# Designing a nanobody against a LytR/AlgR family response regulator

The target is a LytR/AlgR family response regulator transcription factor from Eubacteriales: MIEIAVCDDDKFTVNYIVNTLTHISKKNNLYINIHTFTSGMEFISNYNPSKSYDIIFLDILLDSLNGIDIAKHIRENNDITKIIFISSSSEYILDGYDVEASNYLIKPLDYEKLNKVFIKAIKSLYNTNSKLLKINQGSKTITLPLSKVLYFEVYNRKVIAILDNSTIEFYSRLSDIEVLISNYNFVRCHRSYLVNVCKISQLSSSEITLNNFAKIPIGKKYINNVENAFFKFIDSI

The starting nanobody, numbered sequentially rather than by an antibody scheme: QLQLVESGGGLVQAGGSMRLSCAASRNIDDFIMGWHRQAPGKQRELVAKIFRRFTDYADSVKGRFTISRDNTKNTVYLQMNSLKVEDTAVYYCAAAEGLTGAKYWGQGTQVTVSS

Every structure and binding effect described here is computed, not measured.

## p.Arg52Tyr and p.Phe54Leu

In the binder's CDR2, Arg52 forms a salt bridge with target Glu227, while Phe54 rests against target Glu227, Asn228 and Phe231. Can tyrosine and leucine, respectively, replace them?

The pair is predicted to weaken binding. No reliable pose emerges, so blaming the lost charge is only an inference.

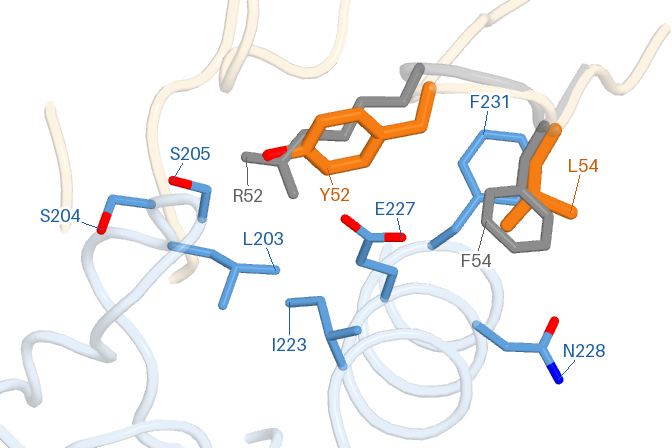
Substitutions p.Arg52Tyr and p.Phe54Leu are overlaid on the earlier pose near target Glu227 and Phe231, with old side chains gray, new ones orange and target residues blue. These views use one predicted model apiece and draw its polar contacts as dashes; the text counts only contacts that most of the models share.

## p.Phe51Tyr and p.Ala96Lys

Binder Phe51 sits among target Leu203, Glu227, Phe230 and Phe231, and CDR3's Ala96 meets target Ile237. What do a hydroxyl at 51 and a lysine at 96 bring?

The predicted effect is negative. The pose is uncertain, but polar groups may suit these largely hydrophobic surroundings poorly.

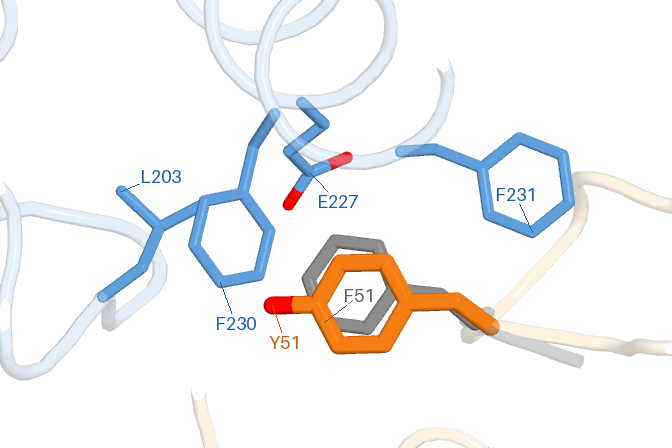
Substitution p.Phe51Tyr is shown with target Leu203, Glu227, Phe230 and Phe231.

## p.Leu99Pro

Leu99, in the binder's CDR3, leans on target Phe233. How does proline compare?

Predicted affinity increases greatly, making this the best design so far. Pro99 nestles against target Cys198, Ile200, Phe230, Phe233 and Ile234. Binder Gly98 gains a backbone-to-backbone hydrogen bond with target Ser201, and binder Thr100 trades its hydrogen bond to target Asn211 for one to the backbone of target Lys199. Proline's ring restricts the backbone, probably favoring a loop shape that fits this patch.

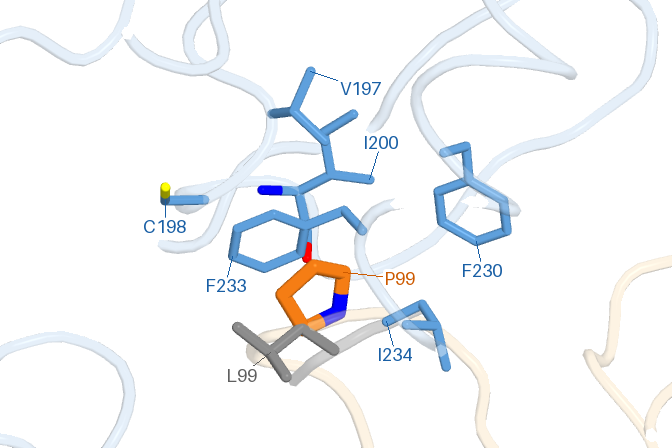
Substitution p.Leu99Pro is shown with target Cys198, Ile200, Phe230, Phe233 and Ile234.

## p.Gly98Val

With Pro99 retained, binder Gly98 hydrogen-bonds to the backbone of target Ser201. What happens when it becomes valine?

This design is a far poorer predicted binder and cannot be placed reliably. A branched side chain may crowd the backbones apart or distort the loop.

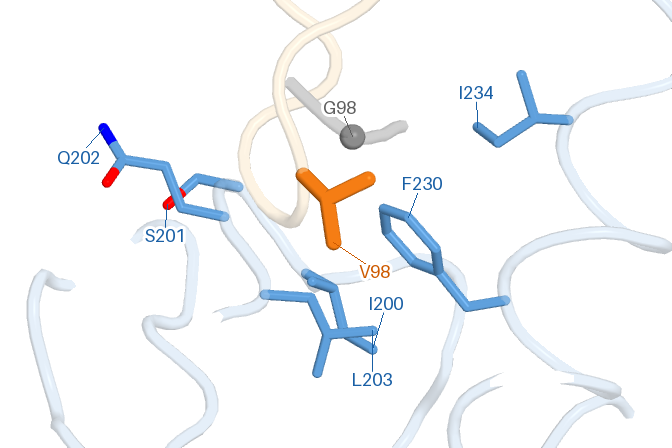
Substitution p.Gly98Val is overlaid on the earlier pose near target Ile200 and Ser201.

## p.Pro99Trp

Binder Pro99 occupies the hydrophobic patch around target Ile200 and Phe233. How does the larger tryptophan fare?

Predicted affinity decreases sharply. Trp99 forms a backbone hydrogen bond with target Ile200 but packs only against target Phe233, and the binder's hydrogen bonds to target Ser201 and Lys199 disappear. Loop shape seems to matter more than bulk.

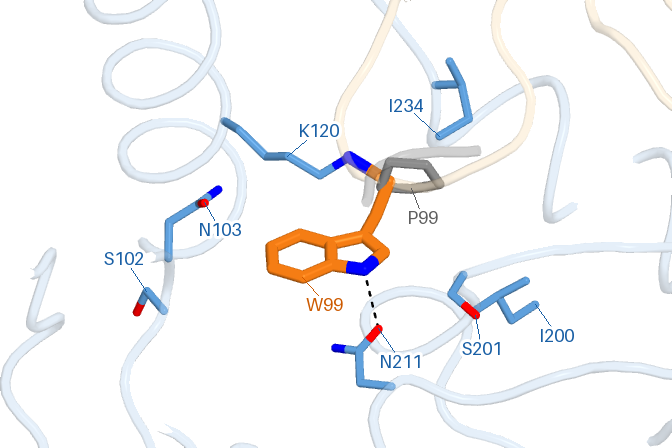
Substitution p.Pro99Trp is shown near target Ile200 and Ser201, with the old binder overlaid on the new pose.

## p.Arg52Ala

Binder Arg52 pairs with the negative charge of target Glu227. What follows from trimming it to alanine?

The design is inferior by the score. Ala52 only grazes Glu227, binder Arg53 also loses its salt bridge there, and CDR3 loses its hydrogen bonds to target Ser201 and Lys199. Arg52 may therefore help position the wider interface.

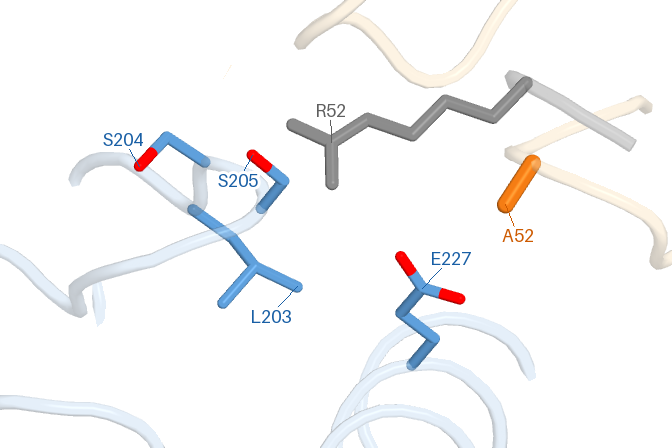
Substitution p.Arg52Ala is shown with target Leu203, Ser204, Ser205 and Glu227.

## p.Asp56Glu and p.Gly101Thr

Binder Asp56 lies against target Phe231, while binder Gly101 brushes target Ile200 and Ser201. How do a longer acid and a threonine fit?

Their predicted effect is strongly negative. Glu56 keeps its contact and Thr101 settles against Ser201, but binder Glu97 and Gly98 lose hydrogen bonds to target Gln202 and Ser201. New bonds to target Asn211 and Ser236 apparently cannot compensate. CDR3 may shift, though neither substitution is tested alone.

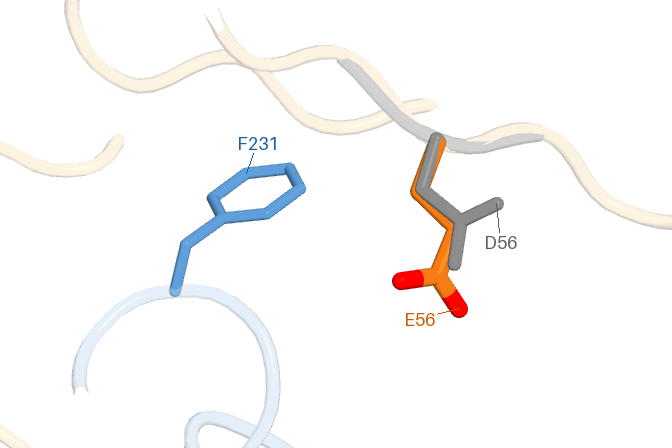
Substitution p.Asp56Glu is shown beside target Phe231, with the old binder overlaid on the new pose.

## p.Lys49Phe and p.Gly101Thr

Binder Lys49 lies along target Phe231 and hydrogen-bonds to its backbone. What if it becomes phenylalanine while binder Gly101, near target Ser201, becomes threonine?

The combination is predicted to weaken binding greatly, and the pose is unresolved. Phenylalanine cannot donate lysine's hydrogen bond, but Thr101, shared with the previous design, could also be responsible.

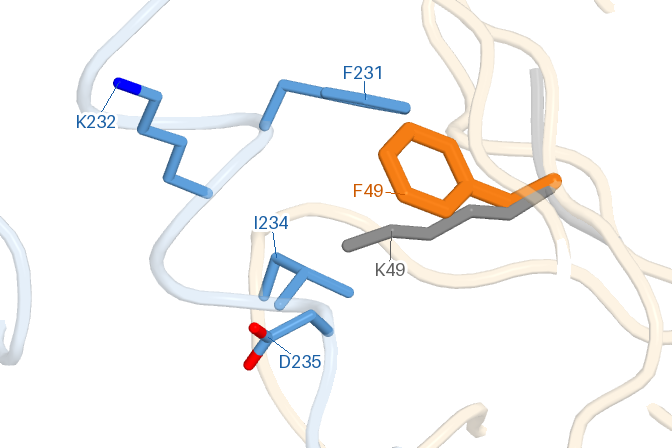
Substitution p.Lys49Phe is overlaid on the earlier pose near target Phe231 and Ile234.

## p.Pro99Val and p.Lys103Gln

Binder Pro99 covers the patch around target Phe233, and binder Lys103 touches target Ile237. Can valine and glutamine take over?

The result is far inferior by the score. Val99 retains target Cys198, Phe233 and Ile234 and bonds to the backbone of target Ile200, while Gln103 hardly reaches Ile237. As with tryptophan, the bonds to target Ser201 and Lys199 vanish, suggesting that proline supports them.

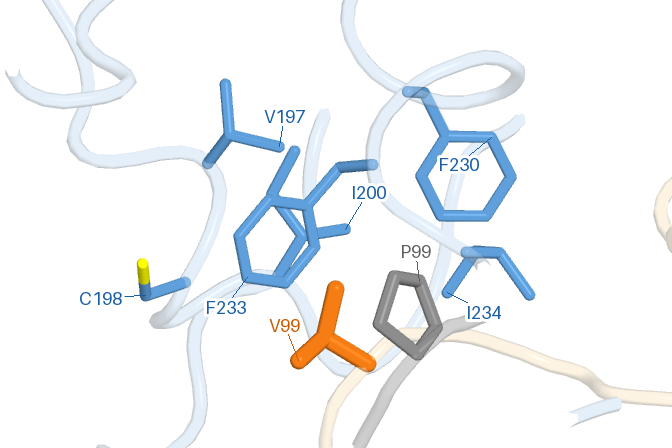
Substitution p.Pro99Val is shown with target Cys198, Ile200, Phe233 and Ile234.

## p.Ile32Val and p.Phe54Leu

In the binder, CDR1's Ile32 contacts target Phe230 and Ile234, and Phe54 contacts target Glu227, Asn228 and Phe231. What comes of shrinking both?

Predicted affinity increases, and this becomes the best design so far. Val32 adds target Phe231, Leu54 keeps Glu227 and Phe231 but releases Asn228, and binder Pro99 loses its packing against Ile234. Smaller hydrophobic side chains may settle better around Phe231, though neither substitution can be credited alone.

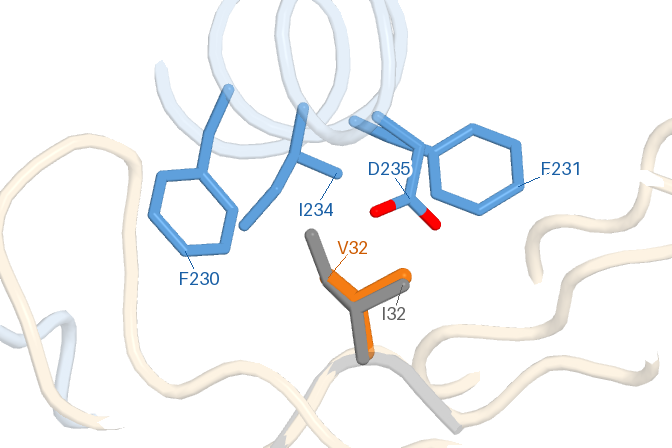
Substitution p.Ile32Val is shown with target Phe230, Phe231 and Ile234.

## p.Arg53Thr and p.Gly98Leu

In this updated binder, Arg53 touches target Asn224, forms a salt bridge with target Glu227 and hydrogen-bonds to target Asn228. Binder Gly98 skims the surface around target Ser201. How do threonine and leucine perform here?

They make a much poorer predicted binder, with no dependable pose. Lost charge pairing, crowding at position 98, or both could explain it.

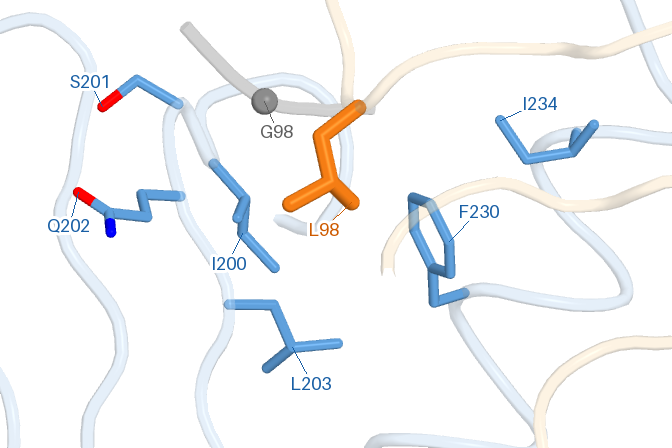
Substitution p.Gly98Leu is shown with target Ile200, Ser201, Phe230 and Ile234.

## p.Ile50Tyr

Binder Ile50 makes only glancing contact with target Phe231. Does tyrosine change the picture?

Predicted affinity is essentially unchanged, so isoleucine stays. Tyr50 also scarcely reaches Phe231, suggesting a peripheral position, although binder Arg53 gains a hydrogen bond to target Asn224 and binder Pro99 regains target Ile234.

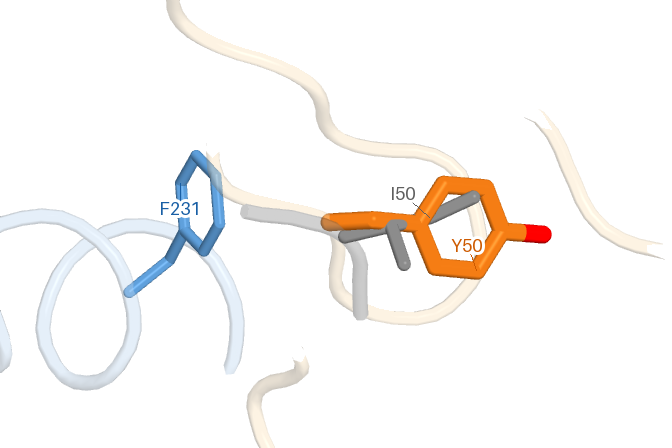
Substitution p.Ile50Tyr is shown beside target Phe231.

## p.Ala96Leu

Binder Ala96 now rests on target Ile234. What does the longer leucine do?

The predicted effect is about neutral, and alanine remains. Leu96 meets the same Ile234, which binder Pro99 also regains. There seems to be room for hydrophobic bulk but little reward.

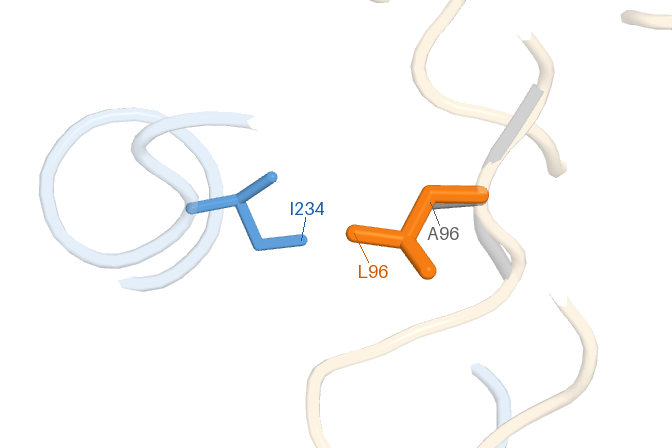
Substitution p.Ala96Leu is shown beside target Ile234.

## p.Phe51Tyr and p.Arg52Asn

Binder Phe51 contacts target Leu203, Glu227, Phe230 and Phe231, while binder Arg52 pairs with Glu227 and hydrogen-bonds to the Leu203 backbone. Can tyrosine and asparagine fill these roles?

Together they are predicted to weaken binding. Tyr51 keeps the same neighbors, but Asn52 offers only a hydrogen bond to Glu227. Losing arginine's charge and reach is a plausible cause, though tyrosine may contribute.

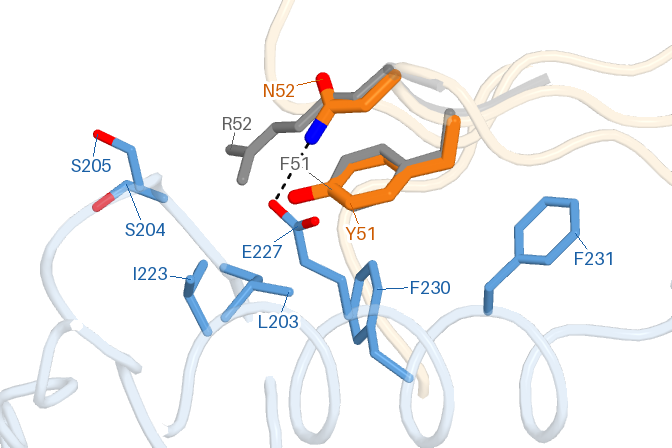
Substitutions p.Phe51Tyr and p.Arg52Asn are shown with target Leu203, Glu227, Phe230 and Phe231.

## p.Val32Leu and p.Glu97Asn

Binder Val32 sits against target Phe230, Phe231 and Ile234, and binder Glu97 lies loosely near target Gln202. What do leucine and asparagine offer?

Predicted affinity decreases. Leu32 adds target Ile237, Asn97 stays marginal, and binder Lys49 gains a salt bridge with target Asp235. However, binder Arg52 loses its bond to target Leu203, and binder Pro99 loses target Phe230. The pair may nudge these anchors out of place.

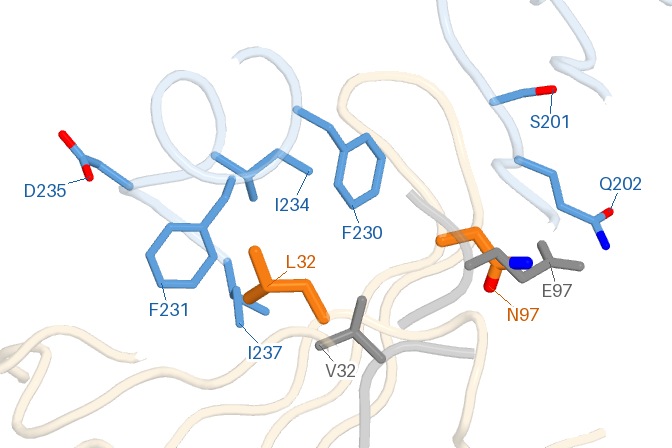
Substitutions p.Val32Leu and p.Glu97Asn are shown with target Gln202, Phe230, Phe231 and Ile237.

## The final design and what the predictions favor

The best design overall combines p.Ile32Val, p.Phe54Leu and p.Leu99Pro. It is far superior to the start by the score, with a confidently modelled interface.

Its sequence: QLQLVESGGGLVQAGGSMRLSCAASRNIDDFVMGWHRQAPGKQRELVAKIFRRLTDYADSVKGRFTISRDNTKNTVYLQMNSLKVEDTAVYYCAAAEGPTGAKYWGQGTQVTVSS

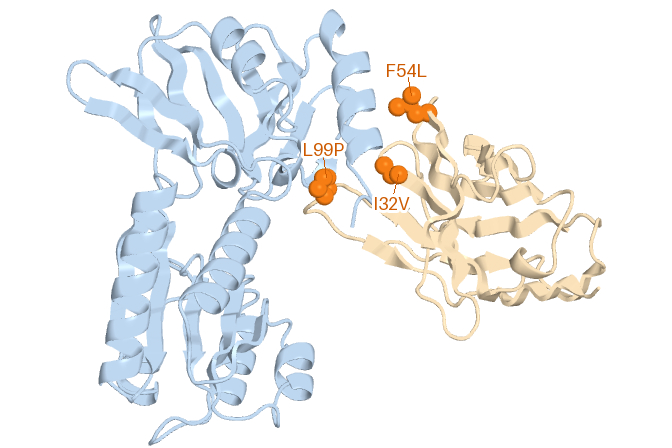
The final complex shows the target in pale blue, the binder in pale orange and the substituted side chains as orange spheres.

The predictions favor hydrophobic cover for the target helix bearing Phe230, Phe231 and Ile234, supplied by binder Phe51 and the smaller Val32, Leu54 and Ala96. Beside it, they favor binder arginines at 52 and 53 facing target Glu227, and binder Lys49 donating hydrogen bonds to the target backbone.

The clearest preference is for proline at binder position 99, against target Cys198, Ile200, Phe230 and Phe233. It is flanked by Gly98 and by Thr100, which hydrogen-bonds to the target backbone from Lys199 to Ser201.

In the binder, the predictions argue against replacing Pro99, enlarging Gly98 or removing Arg52's charge. Tyr51 and Thr101 also look unfavorable, though they appear only in paired substitutions. Tyrosine at 50 and leucine at 96 are tolerated but bring no predicted gain.